# Mutating a nanobody against a Cetobacterium nitroreductase

The target is a nitroreductase family protein from Cetobacterium.

Target sequence: MLNELLIKTRSHRTFDSTEIDIETLESLINAAHLGGSARNSQTLRYTLVSSQSLCHKIFPHTAWAGAIPWSPTLEEGPKAYILISTLKENLLSPITLGIDIGIACQNILLKATELGFGGCLIGAFNKLDVSKTLDLDMDTYNPQILVALGKPTDKVILTKGNIGNLKYHRDVEENVHYVPKLSLETLILKKF

Starting nanobody (VHH), numbered sequentially along the chain: QVQLVESGGGLVQAGGSLRLSCAASGRTSGIFLMGWYRQAPGKQRELVAAISRNGATDYGDFVKGRFTISRGNAKNTVYLQMNSLSVEDTAVYYCAAYVQVGEGGGGYDGEAEEYWGQGTQVTVSS

Co-folded model of the target and the binder:
Amino acid sequence: MLNELLIKTRSHRTFDSTEIDIETLESLINAAHLGGSARNSQTLRYTLVSSQSLCHKIFPHTAWAGAIPWSPTLEEGPKAYILISTLKENLLSPITLGIDIGIACQNILLKATELGFGGCLIGAFNKLDVSKTLDLDMDTYNPQILVALGKPTDKVILTKGNIGNLKYHRDVEENVHYVPKLSLETLILKKF
Amino acid sequence: QVQLVESGGGLVQAGGSLRLSCAASGRTSGIFLMGWYRQAPGKQRELVAAISRNGATDYGDFVKGRFTISRGNAKNTVYLQMNSLSVEDTAVYYCAAYVQVGEGGGGYDGEAEEYWGQGTQVTVSS
């Protein structure tokens, strides 16, 4: 059950026309909120985007799959977004804030996968214009990361990787993304 | 290290047209978005038009079909065709480029840096 979900939860970069309603996006935030946060600080804030016109306005301001010269088309693009922001008053270190964001994002993606959707984390986006489009109060909140969501149409295949050969590859014609993973033997330094 | 040079601004009568040009040079391979912004005296800078690497566009609401952004053959040049100009379009127009930095991973797609041109004045007279 959990292992199957972990295997299925991939970064997807093309989506069909299926929309994601606000109630579903709210359930993703519930999953994020159940995750731990440093000092129970709960400094993350979420803007939920289900409107297709807003998704279309956001899409040109995003970049995808930086290791390869490829990007989805507008029609293949996300059908929902979550903008994750933090309070400007946040006193967490960048490392600690990054941990909190990572926990929230993984819970969002796991829950989305359970519901038959999927997504991708996007750090390369025009924070200023996306925030203005979404009416974010940038005097109070800092935009951090964009979670792109939809019903996936691409396939992500895990392959065996080794040190020196970990770069992902996309077969654009077949719409397949290959992701090399190191063995557990390589990852585990010591067992006591 | 991206440099942006705008050209094509000037004085035009209301109802007229202008075509702005912006050329990017330097380390341009990571540019994923180029666009035009404007700032009138006493107002905040606002989006006019943006175009992505794949040709997707976004326009400010005030454009209302009057302006068109396009990309040149060299791919590092963008144009803004401005038609049916009115006095309210008077502003300094800035070119911007957004560069994806870091290659990202299978589960995370990079960060962005932004670069700006010096601006070109557009003045629409009645």

All structures, and all verdicts on how a mutation affects binding, are computed rather than measured.

## Step 1: D58E and G110L

The starting design is the first reference. Its D58, in CDR2, forms a salt bridge with target K57 and a hydrogen bond with H61, while G110, in CDR3, pairs backbone to backbone with target G123 and A124. With D58E and G110L, predicted binding is reduced, and neither is kept.

E58 still touches target K57 but loses both polar interactions, and L110 loses the backbone pairing. Either loss could account for the result.

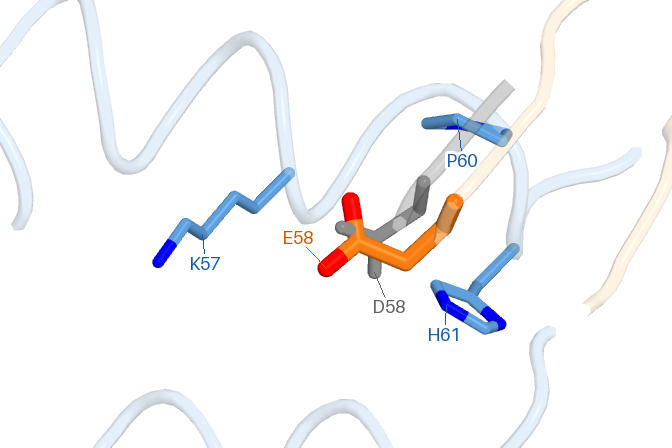
D58E near target K57, P60 and H61, with the old side chain in gray, the new one in orange and target residues in blue. The close-ups each come from a single predicted structure, whose polar contacts are dashed; the text counts only contacts that most of the models share.

## Step 2: Y98P and G107N

In CDR3, Y98 rests against target N126, and G107 grazes target S11 and L121. The double mutant comes out behind in the prediction, so the reference stands.

P98 hardly reaches N126, N107 makes only glancing contacts, and binder D109 loses its backbone hydrogen bond with target G123. Proline may distort the base of the loop, although its effect is not isolated.

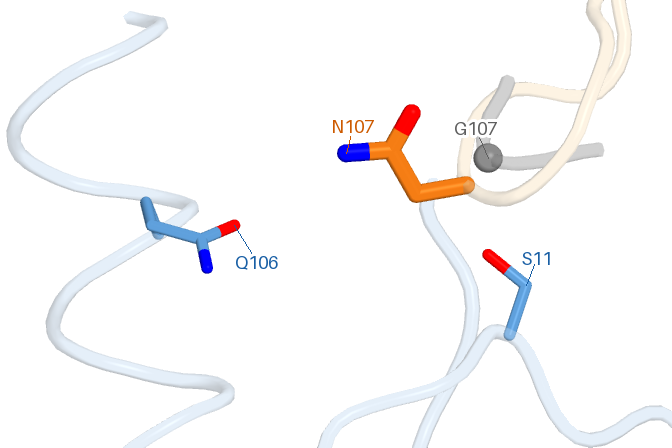
G107N with target S11 and Q106.

## Step 3: G106F and E111P

The backbone of CDR3 residue G106 hydrogen-bonds to target S11, and E111 only brushes target G123 and A124. Predicted binding is unchanged, and the pair is not adopted.

F106 trades the hydrogen bond for faint contacts with target R10, S11, V179 and K181, and P111 stays peripheral. The added ring apparently finds no snug pocket.

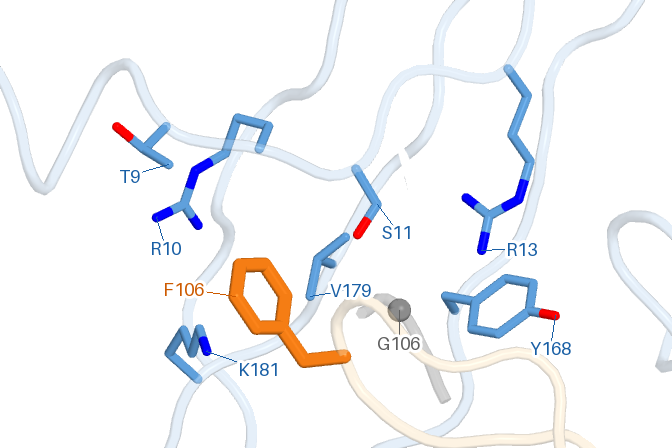
G106F among target residues including R10, S11, V179 and K181.

## Step 4: Y98V and A112G

Binder Y98 contacts target N126, and A112, also in CDR3, lies against target A124. Shrinking both is predicted to be damaging, and the reference is retained.

V98 keeps contact with N126, but G112 scarcely reaches A124. Losing the alanine methyl could cost packing and loosen the loop, though the valine may contribute too.

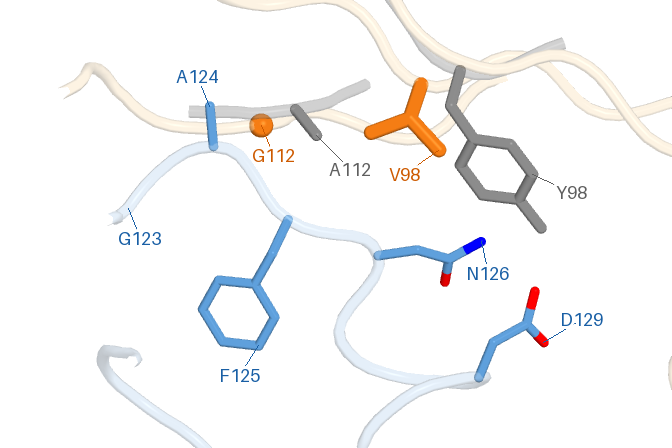
A112G and Y98V with target G123, A124, F125, N126 and D129.

## Step 5: D58G

This mutation removes the CDR2 carboxylate that engages target K57 and H61. Predicted affinity is lower, so aspartate stays.

G58 has no lasting contact with the target, and a new backbone hydrogen bond from binder G107 to target S11 does not compensate. Because the mutation is made alone, it suggests that the aspartate's interactions matter in their own right.

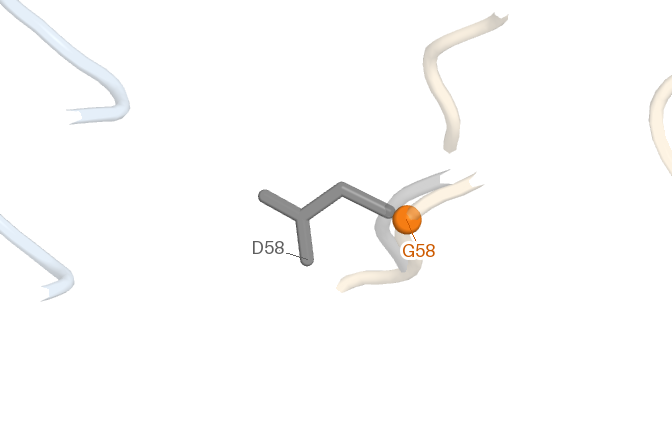
D58G, with the old binder laid onto the new pose and no target residue close enough to draw.

## Step 6: D58N and Q100F

Binder D58 pairs with the charge of target K57, while Q100, in CDR3, sits against target A63 and A124. The variant is predicted to bind more weakly and is set aside.

N58 keeps a hydrogen bond to target H61 but cannot form the salt bridge. F100 touches both alanines and target G66. The missing charge fits the other results at position 58, but a cost from the phenylalanine cannot be excluded.

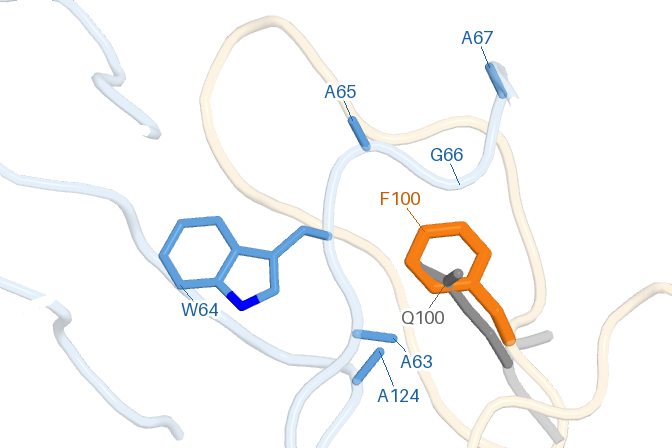
Q100F beside target A63 to A67 and A124.

## Step 7: L33R and Y98L

L33, in CDR1, leans on target P60 and H61, and binder Y98 on target N126. Predicted binding is greatly reduced, and both mutations are dropped.

The nanobody can no longer be placed reliably on the target, so contacts offer no explanation. A long, charged arginine may be hard to accommodate in place of leucine, but the two effects cannot be separated.

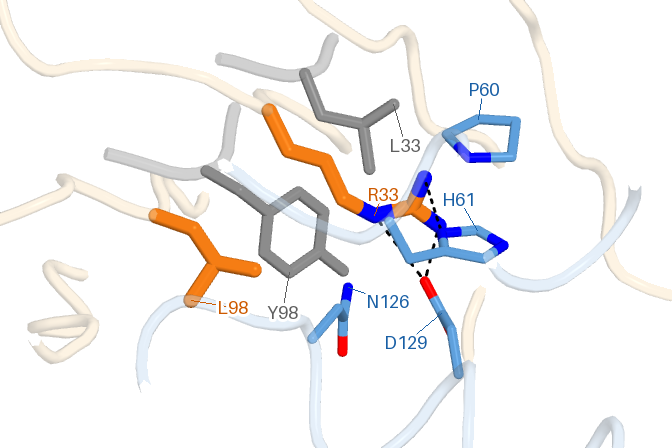
L33R and Y98L with target P60, H61, N126 and D129.

## Step 8: F32V

The ring of CDR1 residue F32 spans target T62, A63 and F125. Valine comes out behind in the prediction, and phenylalanine remains.

V32 reaches only A63. Binder R53 gains hydrogen bonds to the target backbone at W64 and I68, while binder R45, Q100 and G106 lose contacts. A large hydrophobic side chain seems necessary to bridge these two target loops.

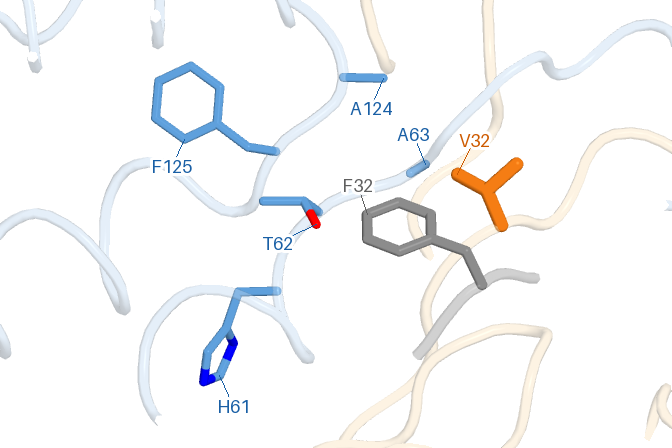
F32V with target H61, T62, A63, A124 and F125.

## Step 9: S52L

The small CDR2 residue S52 sits against target P60. With leucine, predicted affinity is lower, and the reference stays as it is.

L52 still touches P60, but binder A56 loses its own contact with that proline, and binder D58 loses the salt bridge to target K57. The extra bulk probably displaces its CDR2 neighbors.

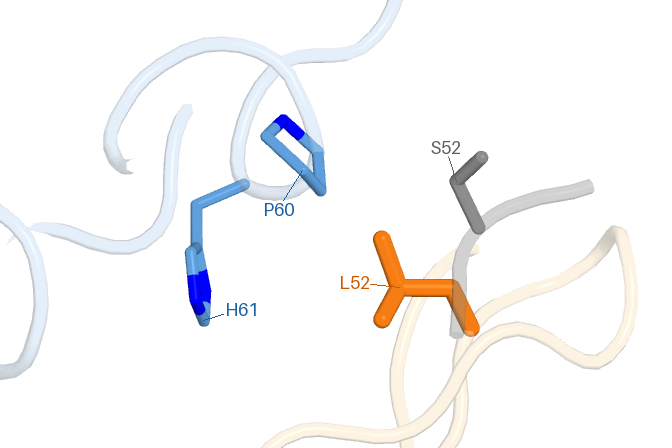
S52L beside target P60 and H61.

## Step 10: Y98N

Binder Y98, which lies against target N126, is now mutated alone. Asparagine is predicted to be tolerated but is not carried forward.

N98 keeps the contact and adds a hydrogen bond to N126, which may offset the loss of the ring. An aromatic residue therefore does not appear essential here.

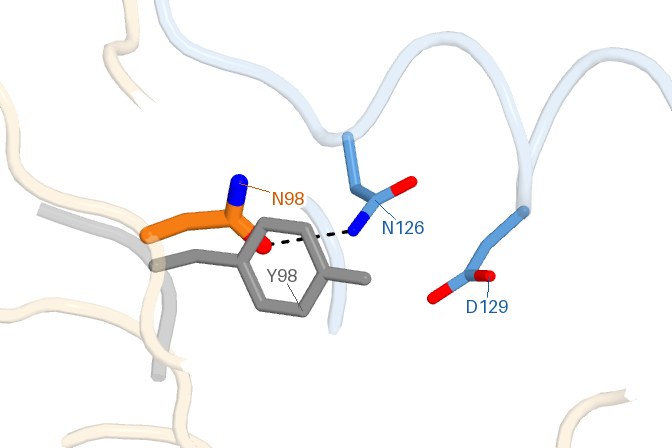
Y98N with target N126 and D129.

## Step 11: N54L

In CDR2, N54 hydrogen-bonds to the target backbone at S71 and P72. Leucine leaves predicted binding unchanged, and the reference keeps asparagine.

L54 gives up those bonds and rests against S71 instead. Either packing replaces their contribution, or they add little over hydrogen bonds to water.

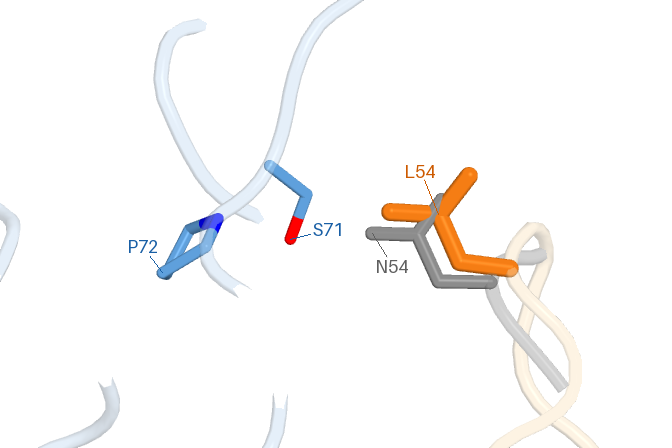
N54L next to target S71 and P72.

## Step 12: D109E

CDR3 residue D109 forms a salt bridge with target R13, touches W64 and hydrogen-bonds to the A65 backbone. Its own backbone pairs with target L121, G123 and A124. Predicted binding is improved by glutamate, and this variant becomes the reference.

E109 keeps all of these interactions and adds contact with target A63 and I122. Binder Q100, G105 and G107 gain hydrogen bonds to target G66, H177 and S11, respectively, while binder G106 loses its bond to S11. The extra methylene likely fills the site better while preserving the charge pairing.

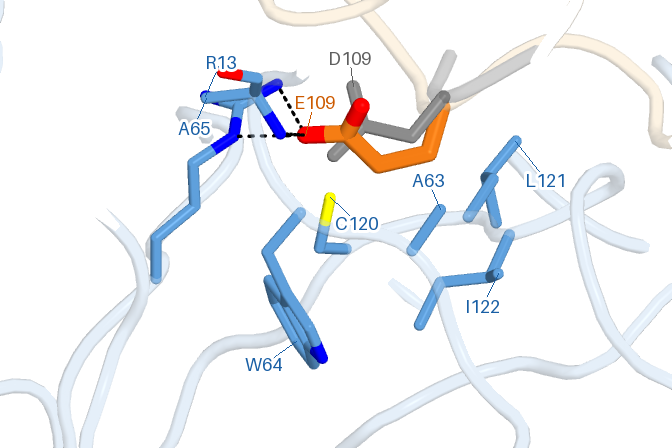
D109E among target R13, A63, W64, A65, C120, L121 and I122.

## Step 13: G107D

In the new reference, the backbone of binder G107 hydrogen-bonds to target S11. Aspartate is predicted to be tolerated, with no gain, and is not adopted.

D107 keeps that bond and adds a salt bridge to target K181. The cost of stripping water from the charges may cancel their attraction.

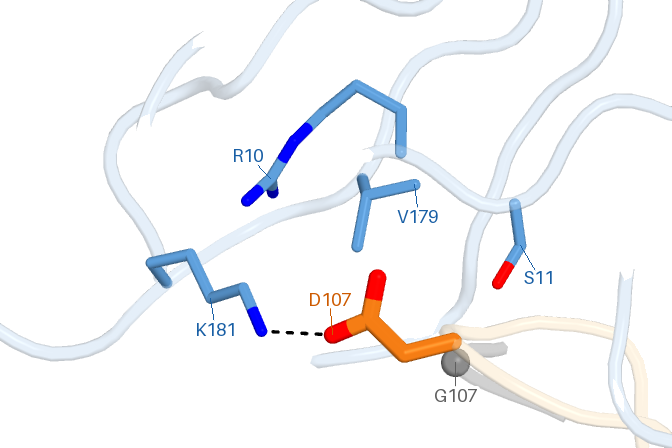
G107D with target R10, S11, V179 and K181.

## Step 14: L33R and G107H

Binder L33 now rests on target H61, and G107 bonds through its backbone to target S11. The pair is predicted to bind far more weakly and is discarded.

R33 gains a hydrogen bond to H61 and a salt bridge to target D129, and H107 adds a hydrogen bond to S11. However, binder D58 loses its salt bridge to target K57, and binder R45 and N54 lose hydrogen bonds. Both large setbacks share L33R, which suggests that arginine disturbs the surrounding interface, although it is never tested alone.

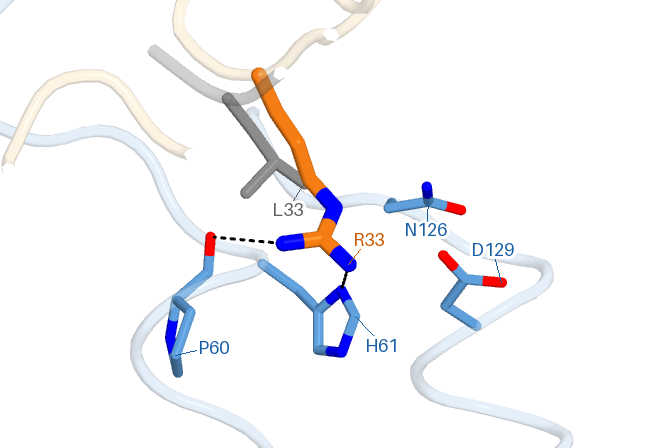
L33R with target P60, H61, N126 and D129.

## Step 15: L33M

The same CDR1 leucine, in contact with target H61, becomes methionine. The mutation is predicted to be advantageous and joins D109E in the reference.

M33 only skims target P60, H61 and N126, so its own contacts do not explain the gain. Binder D58 and Y59 pick up contacts with target K57, and binder Y98 gains a hydrogen bond to N126. A flexible, uncharged side chain may let these neighbors settle.

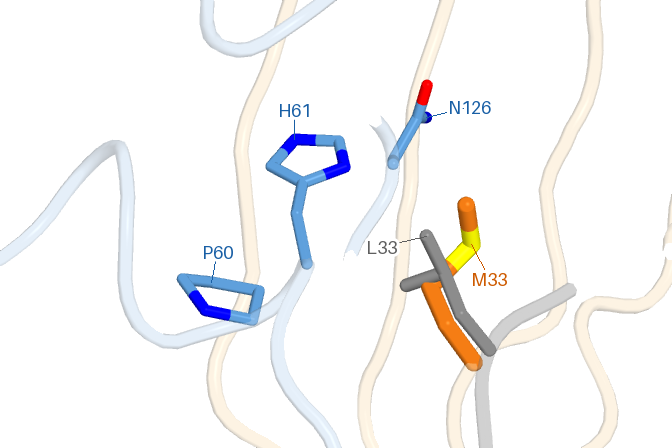
L33M near target P60, H61 and N126.

## Step 16: Y98F and E114S

Binder Y98 touches and hydrogen-bonds to target N126, whereas E114, also in CDR3, has no persistent target contact. The pair comes out ahead in the prediction, and both mutations are kept.

F98 stays against N126 without the hydrogen bond, S114 remains unengaged, and binder F32 loses contact with target A124. These changes do not explain the gain, and neither mutation can be credited alone.

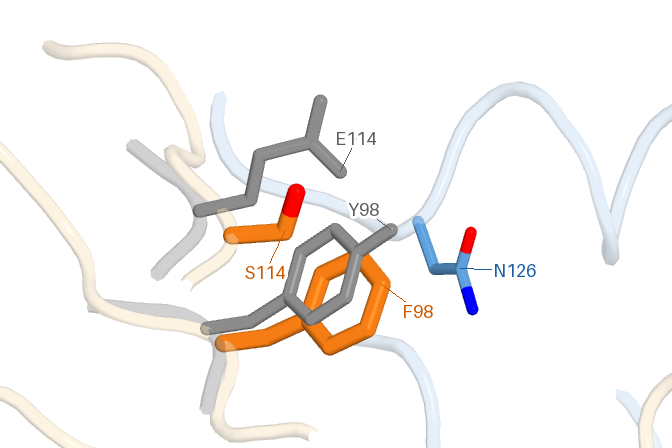
Y98F and E114S with target N126.

## The resulting design

The best design overall carries L33M, Y98F, D109E and E114S. It is predicted to bind far more tightly than the starting nanobody, and its interface is modelled with confidence.

Final sequence: QVQLVESGGGLVQAGGSLRLSCAASGRTSGIFMMGWYRQAPGKQRELVAAISRNGATDYGDFVKGRFTISRGNAKNTVYLQMNSLSVEDTAVYYCAAFVQVGEGGGGYEGEAESYWGQGTQVTVSS

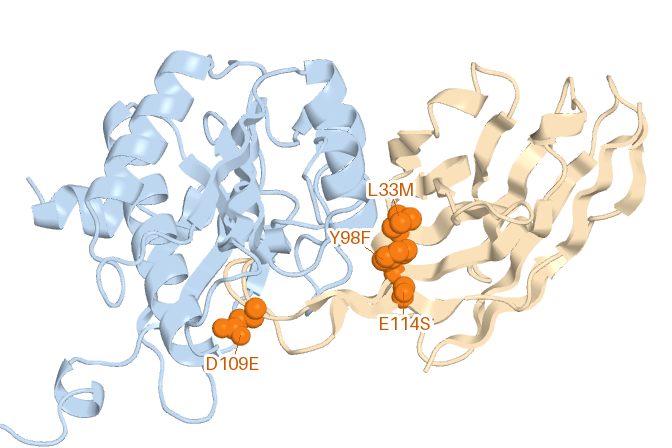
The whole final complex, with the target in pale blue, the binder in pale orange and side chains that differ from the start as orange spheres.

## What the target wants from a binder

Along target K57 to A63, the predictions favor a large hydrophobic ring at binder position 32, a small residue at 52 and aspartate at 58. The aspartate seems to offer both the charge and the length that suit target K57 and H61. Flexible, neutral methionine is preferred at binder position 33. Framework Y37, never mutated, hydrogen-bonds to target N126 and D129.

In CDR3, the predictions favor glutamate over aspartate at 109. It pairs with target R13 when introduced, although that contact is not evident in the final model. Q100 and A112 cover target A124. Position 98 accepts tyrosine or asparagine against target N126, and phenylalanine does well there together with S114.

The predictions argue against shrinking binder F32, putting bulk at 52 and removing the charge at 58. On the evidence of paired mutations only, they also disfavor arginine at 33, leucine at 110 and glycine at 112. A new salt bridge does not by itself raise predicted affinity, and preserving the established one to target K57 appears to matter more.